Engineer: The surface this binder covers is a helix, a neighboring strand and nearby loops on PhoP, the bacterial alkaline phosphatase synthesis transcriptional regulatory protein.

The target sequence is: MSMNDWKILLVDDEEEFVSTLAERLSLRGIECRVAKDGEAGLAMIDQDQPDVVVLDMFMPGLKGNEVLRRIKERHPRVQVILLTGQGATKDAMEGMRLGAVDYMIKPLSIDELTAKIGEAVKAARK

The starting design, a 65-residue minibinder, is: NSDSPRLRELRRQFEEAEAILAEYIEEYMATRGTASPERRAEQLRRIKEMAKRADDIEAQIEALQ

Modelled complex:
Amino acid sequence: MSMNDWKILLVDDEEEFVSTLAERLSLRGIECRVAKDGEAGLAMIDQDQPDVVVLDMFMPGLKGNEVLRRIKERHPRVQVILLTGQGATKDAMEGMRLGAVDYMIKPLSIDELTAKIGEAVKAARK
Amino acid sequence: NSDSPRLRELRRQFEEAEAILAEYIEEYMATRGTASPERRAEQLRRIKEMAKRADDIEAQIEALQ
Repeated sequence: MSMNDWKILLVDDEEEFVSTLAERLSLRGIECRVAKDGEAGLAMIDQDQPDVVVLDMFMPGLKGNEVLRRIKERHPRVQVILLTGQGATKDAMEGMRLGAVDYMIKPLSIDELTAKIGEAVKAARK
Repeated sequence: NSDSPRLRELRRQFEEAEAILAEYIEEYMATRGTASPERRAEQLRRIKEMAKRADDIEAQIEALQ
């Protein structure tokens, strides 16, 4: 399955981080859309359902697990990979209970993220 | 209905499921980069199964309240 037809959305409020991440994924053939907060992310998902959302847990405003809950309620086939921090076991537990497909601890390995996105796309398209 | 024997047992089972889920998550975090891909997949499967069990128990608790 070609990576150029994967529909990936990154949701993170840290503009420089997410722009850099999108560029690094693009160099690997993975084109991404970007949302700067949870509400923008949900609106984009409603308008154009992605295969995978890479979702930051720690955003101001609508919290990551609430975004996840709404994604799984409205778009159950969309797969969500959570980005968490060190010592965030309870947040990871809640995310997995809400139906996240996987999670990663920052700082990210781009190779690890690329592999997880690929596995998540397969899950989204079953 | 404040605290029937059935509710007490379901709450005990829920606490147990959450404790096991936390253990599975700690193991998954601790073995990042060292466990084989096959082991990582099994770890993730167990996390998902226990997460579902915790949700199922919570739904039963909700139905009795």

Analyst: Two binder helices and their connecting loop meet that surface, which mixes hydrophobic residues such as Met93, Met96 and Ile105 with charged ones such as Arg97, Asp102 and Lys116. Every structure and every shift in binding here is computed, with no measurement to confirm it.

Engineer: The first trial is F14I, in the binder's first helix, where Phe14 rests against the target's Arg97. How does the variant bind compared with the starting design?

Analyst: It is predicted to bind far more weakly, and no reliable bound arrangement emerges. A flat ring probably covers the arginine better than branched isoleucine can. The starting design remains the parent sequence, the one each change builds on.

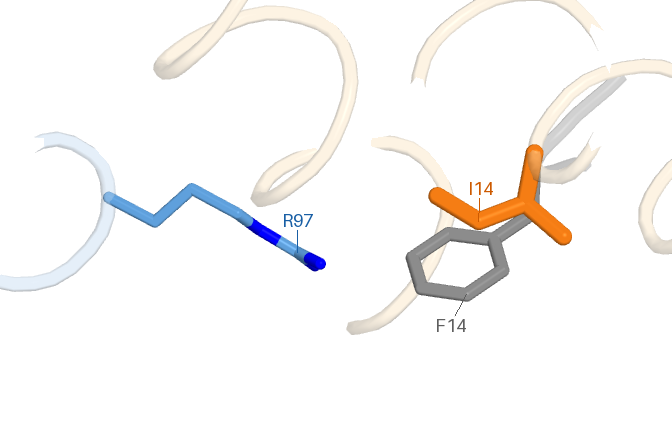
F14I beside target Arg97, with the old side chain gray, the new one orange and the target's residues blue. In every panel, a dashed line is a polar contact in that particular model; only those that persist from model to model count as bonds in the text.

Engineer: Tyr28, also in the first helix, hydrogen-bonds to the target's Asp102 and Lys116 and leans on its Tyr103. How does Y28E look for binding?

Analyst: Unremarkable, with predicted binding about unchanged, so it isn't kept. Glu28 touches and hydrogen-bonds to target Tyr103, while binder Ile25 and Arg32 lose backbone hydrogen bonds. The new bond may partly offset the losses.

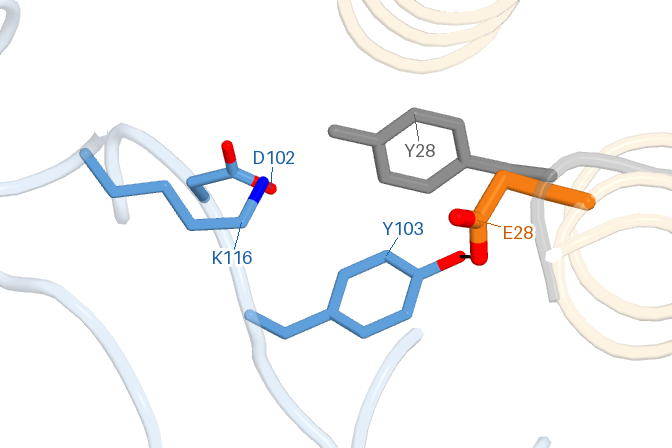
Y28E with target Asp102, Tyr103 and Lys116.

Engineer: Ala51, in the binder's second helix, sits against the target's Met96 and Arg97. Does A51F make the binder less effective?

Analyst: Yes, far less effective in the prediction, with no dependable placement on the target. There is probably too little room for a ring where the methyl group fits.

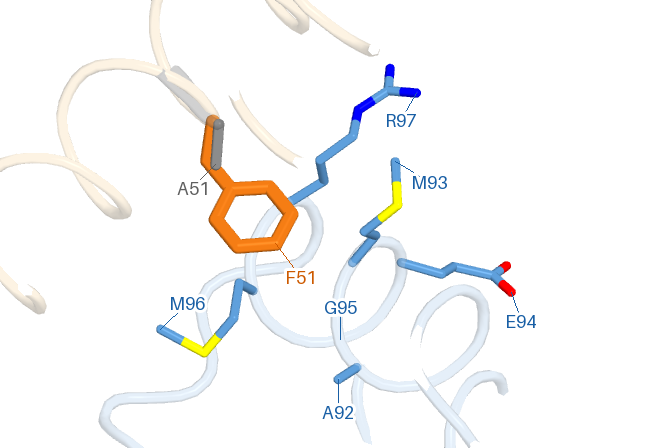
A51F overlaid on the parent's pose, with target residues Ala92 through Arg97.

Engineer: Y28L replaces the tyrosine that bonds to the target's Asp102 and Lys116. Does it strengthen binding?

Analyst: No, computed binding gets much weaker, and the complex is too uncertain to assign contacts. Leucine's side chain cannot hydrogen-bond, which likely suits this charged patch poorly.

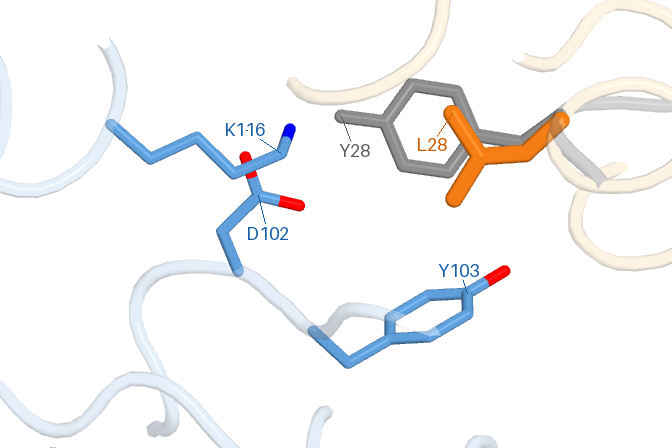
Y28L overlaid on the parent's pose, with target Asp102, Tyr103 and Lys116.

Engineer: Is Y28M, which swaps that same tyrosine for methionine, bad news for binding?

Analyst: Yes, binding is expected to suffer badly, again without a trustworthy pose. Since glutamate is tolerated and two nonpolar replacements are not, a polar group seems to matter here.

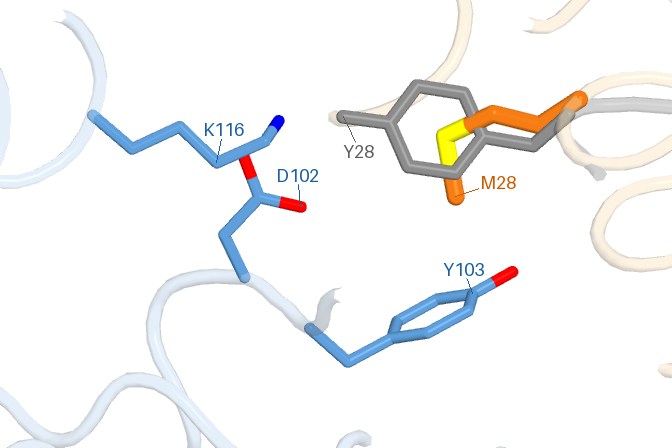
Y28M overlaid on the parent's pose, near target Asp102, Tyr103 and Lys116.

Engineer: Ala22, in the binder's first helix, touches the target's Met93. Describe how A22V binds compared with the parent sequence.

Analyst: Much more weakly, by prediction, and its position on the target is unresolved. Valine's branch may crowd the site, and it also favors a helix less than alanine does.

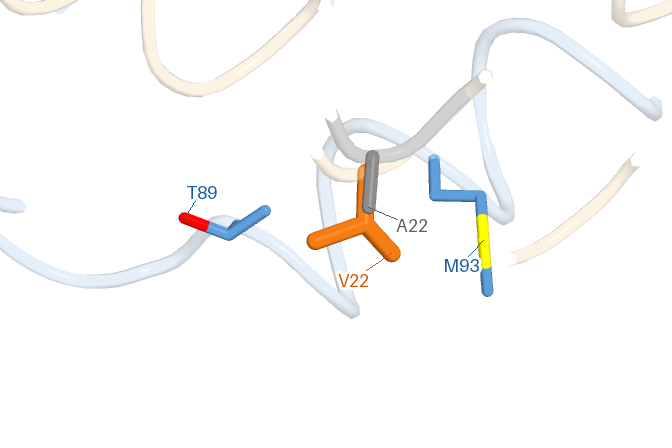
A22V with target Thr89 and Met93.

Engineer: In the binder's second helix, Asp55 lies against the target's Arg97 and forms a salt bridge with it. How does D55I look?

Analyst: Very poor: modelled binding deteriorates sharply, leaving no credible docked structure. Isoleucine presumably deprives the arginine's charged tip of a polar partner.

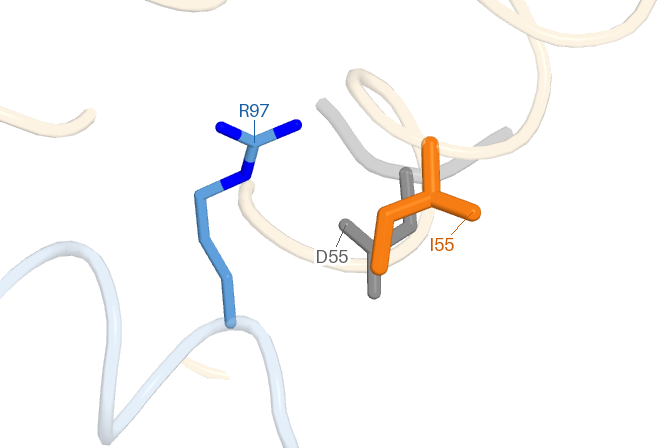
D55I beside target Arg97.

Engineer: Leu21, in the binder's first helix, contacts the target's Met93 and Arg97. Does L21R render the binder less effective?

Analyst: Yes, it is predicted to be less effective. The new contacts can't be established, but putting a positive charge beside the target's arginine, in place of hydrophobic packing, is a plausible cause.

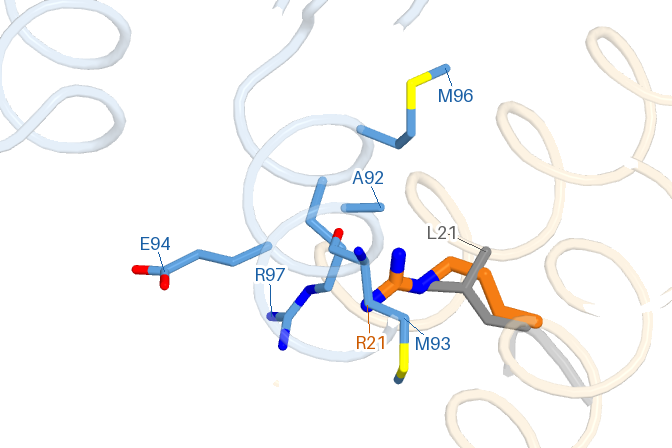
L21R overlaid on the parent's pose, with target Ala92, Met93, Glu94, Met96 and Arg97.

Engineer: Ala54, in the binder's second helix, also touches target Arg97. Does A54Y strengthen binding?

Analyst: No, predicted binding gets far weaker, with no well-defined complex. Tyrosine may be too bulky beside an arginine that binder side chains already surround.

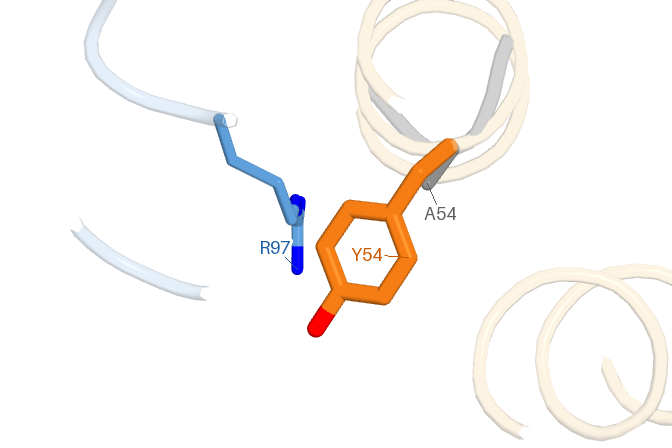
A54Y overlaid on the parent's pose, beside target Arg97.

Engineer: Back to binder Tyr28 and its contacts with target Asp102, Tyr103 and Lys116. Is Y28R bad news for binding?

Analyst: No, good news: computed binding rises, and Y28R enters the parent sequence. Arg28 forms a salt bridge with target Asp102, which apparently outweighs sitting near the positive Lys116. Elsewhere, binder Ile47 gains contact with target Tyr103, and binder Arg32 loses its salt bridge to target Glu112.

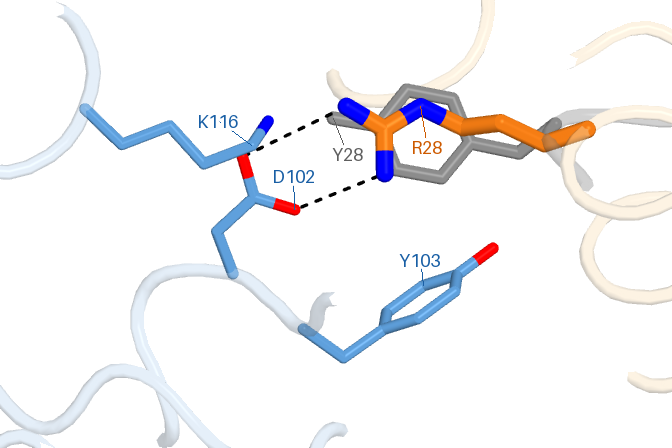
Y28R with target Asp102, Tyr103 and Lys116.

Engineer: Arg32, in the binder's loop, now hydrogen-bonds to the target backbone at Ile105 and Pro107. How does R32Q bind compared with this parent sequence?

Analyst: It is predicted to bind more tightly, and the change is carried forward. Gln32 keeps the bond to Ile105 and also nestles against that residue, while binder Arg28 gains packing and a hydrogen bond to the backbone at target Tyr103. With the loop's salt bridge already gone, a shorter, neutral side chain may fit better.

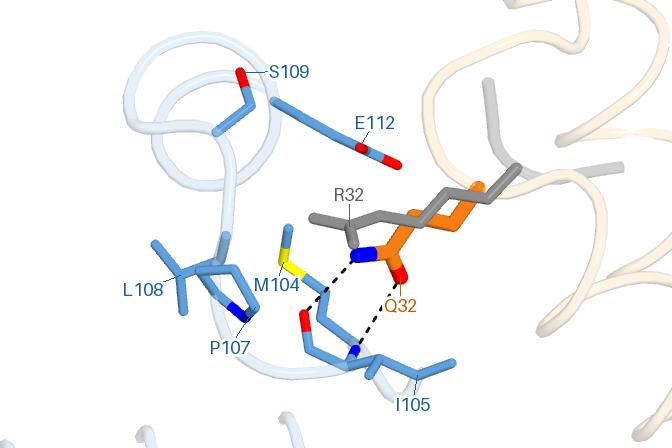
R32Q with target Met104, Ile105, Pro107, Leu108, Ser109 and Glu112.

Engineer: In this parent sequence, Ala22 only grazes the target's Thr89 and Met93. How does A22T look for binding?

Analyst: Poor; predicted binding deteriorates. Thr22 brushes the same two residues just as lightly, so the contacts don't explain it. Like valine, threonine branches close to the backbone, which may unsettle the helix.

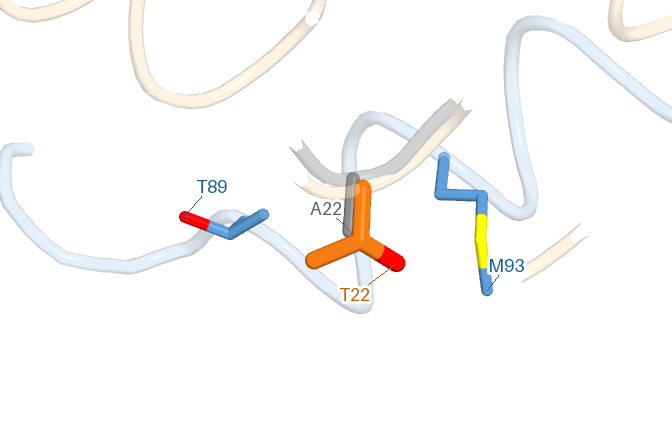
A22T with target Thr89 and Met93.

Engineer: Ile25, in the binder's first helix, fits among the target's Thr89, Ala92, Met93 and Tyr103, with a backbone hydrogen bond to that tyrosine. Does I25L make the binder less effective?

Analyst: Yes, far less effective, as modelled. Leu25 keeps all those contacts except Thr89. Binder Arg28 loses its bond to the Tyr103 backbone, and binder Glu18 gains contact with Met93. These modest shifts hardly account for so large a drop, though isoleucine's exact shape may matter.

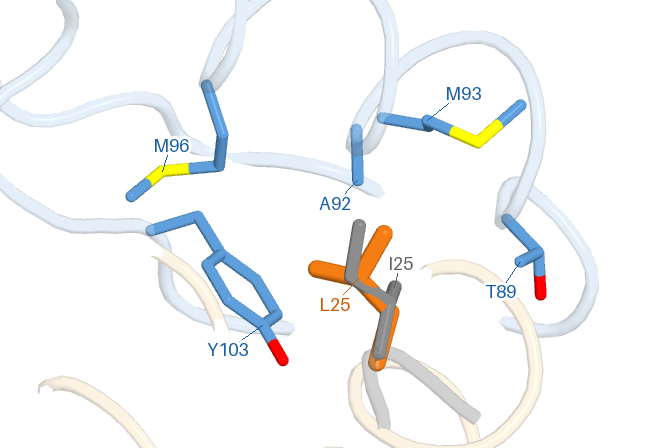
I25L among target Thr89, Ala92, Met93, Met96 and Tyr103.

Engineer: Ile47, in the binder's second helix, presses against the target's Met96 and Tyr103. Does I47W strengthen binding?

Analyst: No, binding is expected to get much weaker, and the binder can't be placed with confidence. Tryptophan probably overfills the space.

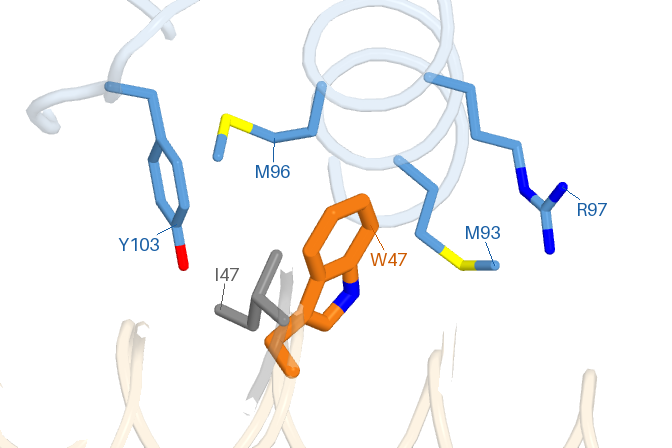
I47W with target Met93, Met96, Arg97 and Tyr103.

Engineer: The binder's Gln32 touches target Ile105 and bonds to its backbone. Is Q32N bad news?

Analyst: No, the prediction is about neutral, and glutamine stays. The shorter Asn32 still touches Ile105 but loses the hydrogen bond, as binder Arg28 does with target Tyr103. Binder Met29 gains contact with target Ala88. Packing may compensate, or those bonds may contribute little.

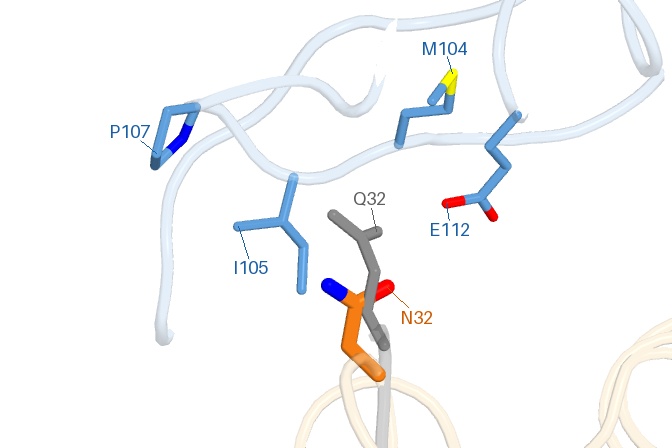
Q32N with target Met104, Ile105, Pro107 and Glu112.

Engineer: Met29, in the binder's first helix, lies across the target's Thr89, Tyr103 and Ile105. Describe how M29W binds relative to the parent sequence.

Analyst: It is predicted to bind more weakly. Trp29 retains only Ile105, binder Gln32 loses its hold on that residue, and binder Arg28 loses its bond to Tyr103. Binder Glu18 and Ala22 gain contact with target Met93, and binder Glu26 bonds to Thr89, apparently without making up the difference. A rigid ring may follow this surface less well than flexible methionine.

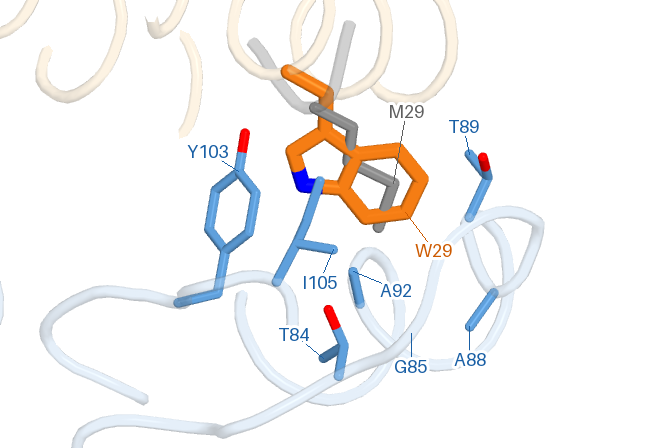
M29W with target residues including Ala88, Thr89, Tyr103 and Ile105.

Engineer: The binder's Asp55 still has its salt bridge to target Arg97. How does D55N look for binding?

Analyst: Promising: computed binding improves, and the change joins the parent sequence. Asn55 hydrogen-bonds to both the side chain and the backbone of Arg97, although binder Arg28 loses its bond to target Tyr103. An amide can both donate and accept hydrogen bonds, which may serve better than another charge when binder Glu18 and Glu58 also pair with that arginine.

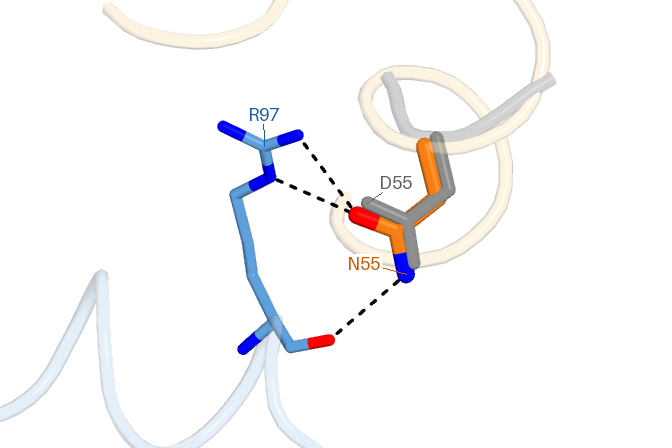
D55N beside target Arg97.

Engineer: The binder's Ile47 still contacts target Met96 and Tyr103. Does I47F render the binder less effective?

Analyst: Yes, far less effective, by prediction. Phe47 touches the target's Met93 and Met96 but leaves Tyr103, which also loses its backbone hydrogen bond with binder Ile25 and its contact with binder Met29. Together with tryptophan, this suggests that large rings here disturb the fit.

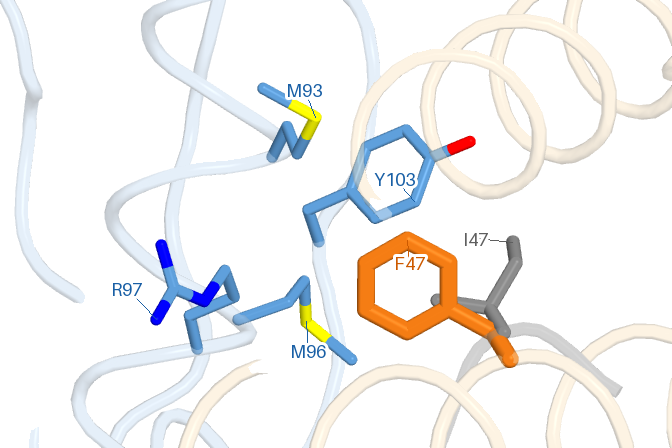
I47F with target Met93, Met96, Arg97 and Tyr103.

Engineer: Which design comes out best overall?

Analyst: Y28R+R32Q+D55N, which has a confidently modelled interface and is predicted to bind far better than the starting design.

Its sequence is: NSDSPRLRELRRQFEEAEAILAEYIEERMATQGTASPERRAEQLRRIKEMAKRANDIEAQIEALQ

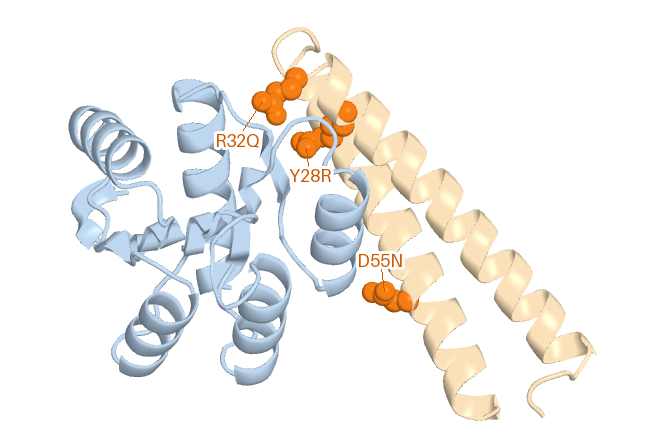
The whole final complex, with the target pale blue, the binder pale orange and the side chains changed by Y28R+R32Q+D55N as orange spheres.

Engineer: So what does this target want from a binder?

Analyst: The predictions favor a closely fitted hydrophobic center, with binder Leu21, Ile25, Met29 and Ile47 covering the target's Met93, Met96, Tyr103 and Ile105. Around target Arg97, they favor a binder with an aromatic ring at 14, small alanines at 51 and 54, and a hydrogen-bonding amide at 55. Binder Glu18 and Glu58 add salt bridges there, though no trial tests them.

Along the target's strand, binder position 28 does best with a polar side chain, especially arginine facing target Asp102. Position 32 favors a neutral amide against target Ile105, with glutamine and asparagine about equal.

The predictions argue against large rings at binder positions 29, 47, 51 and 54, nonpolar replacements at 28 and 55, a positive charge at 21, and valine or threonine at 22. Even isoleucine at 14 or leucine at 25 carries a large predicted cost, so the hydrophobic side chains appear to need the target's complementary shape as well as its chemistry.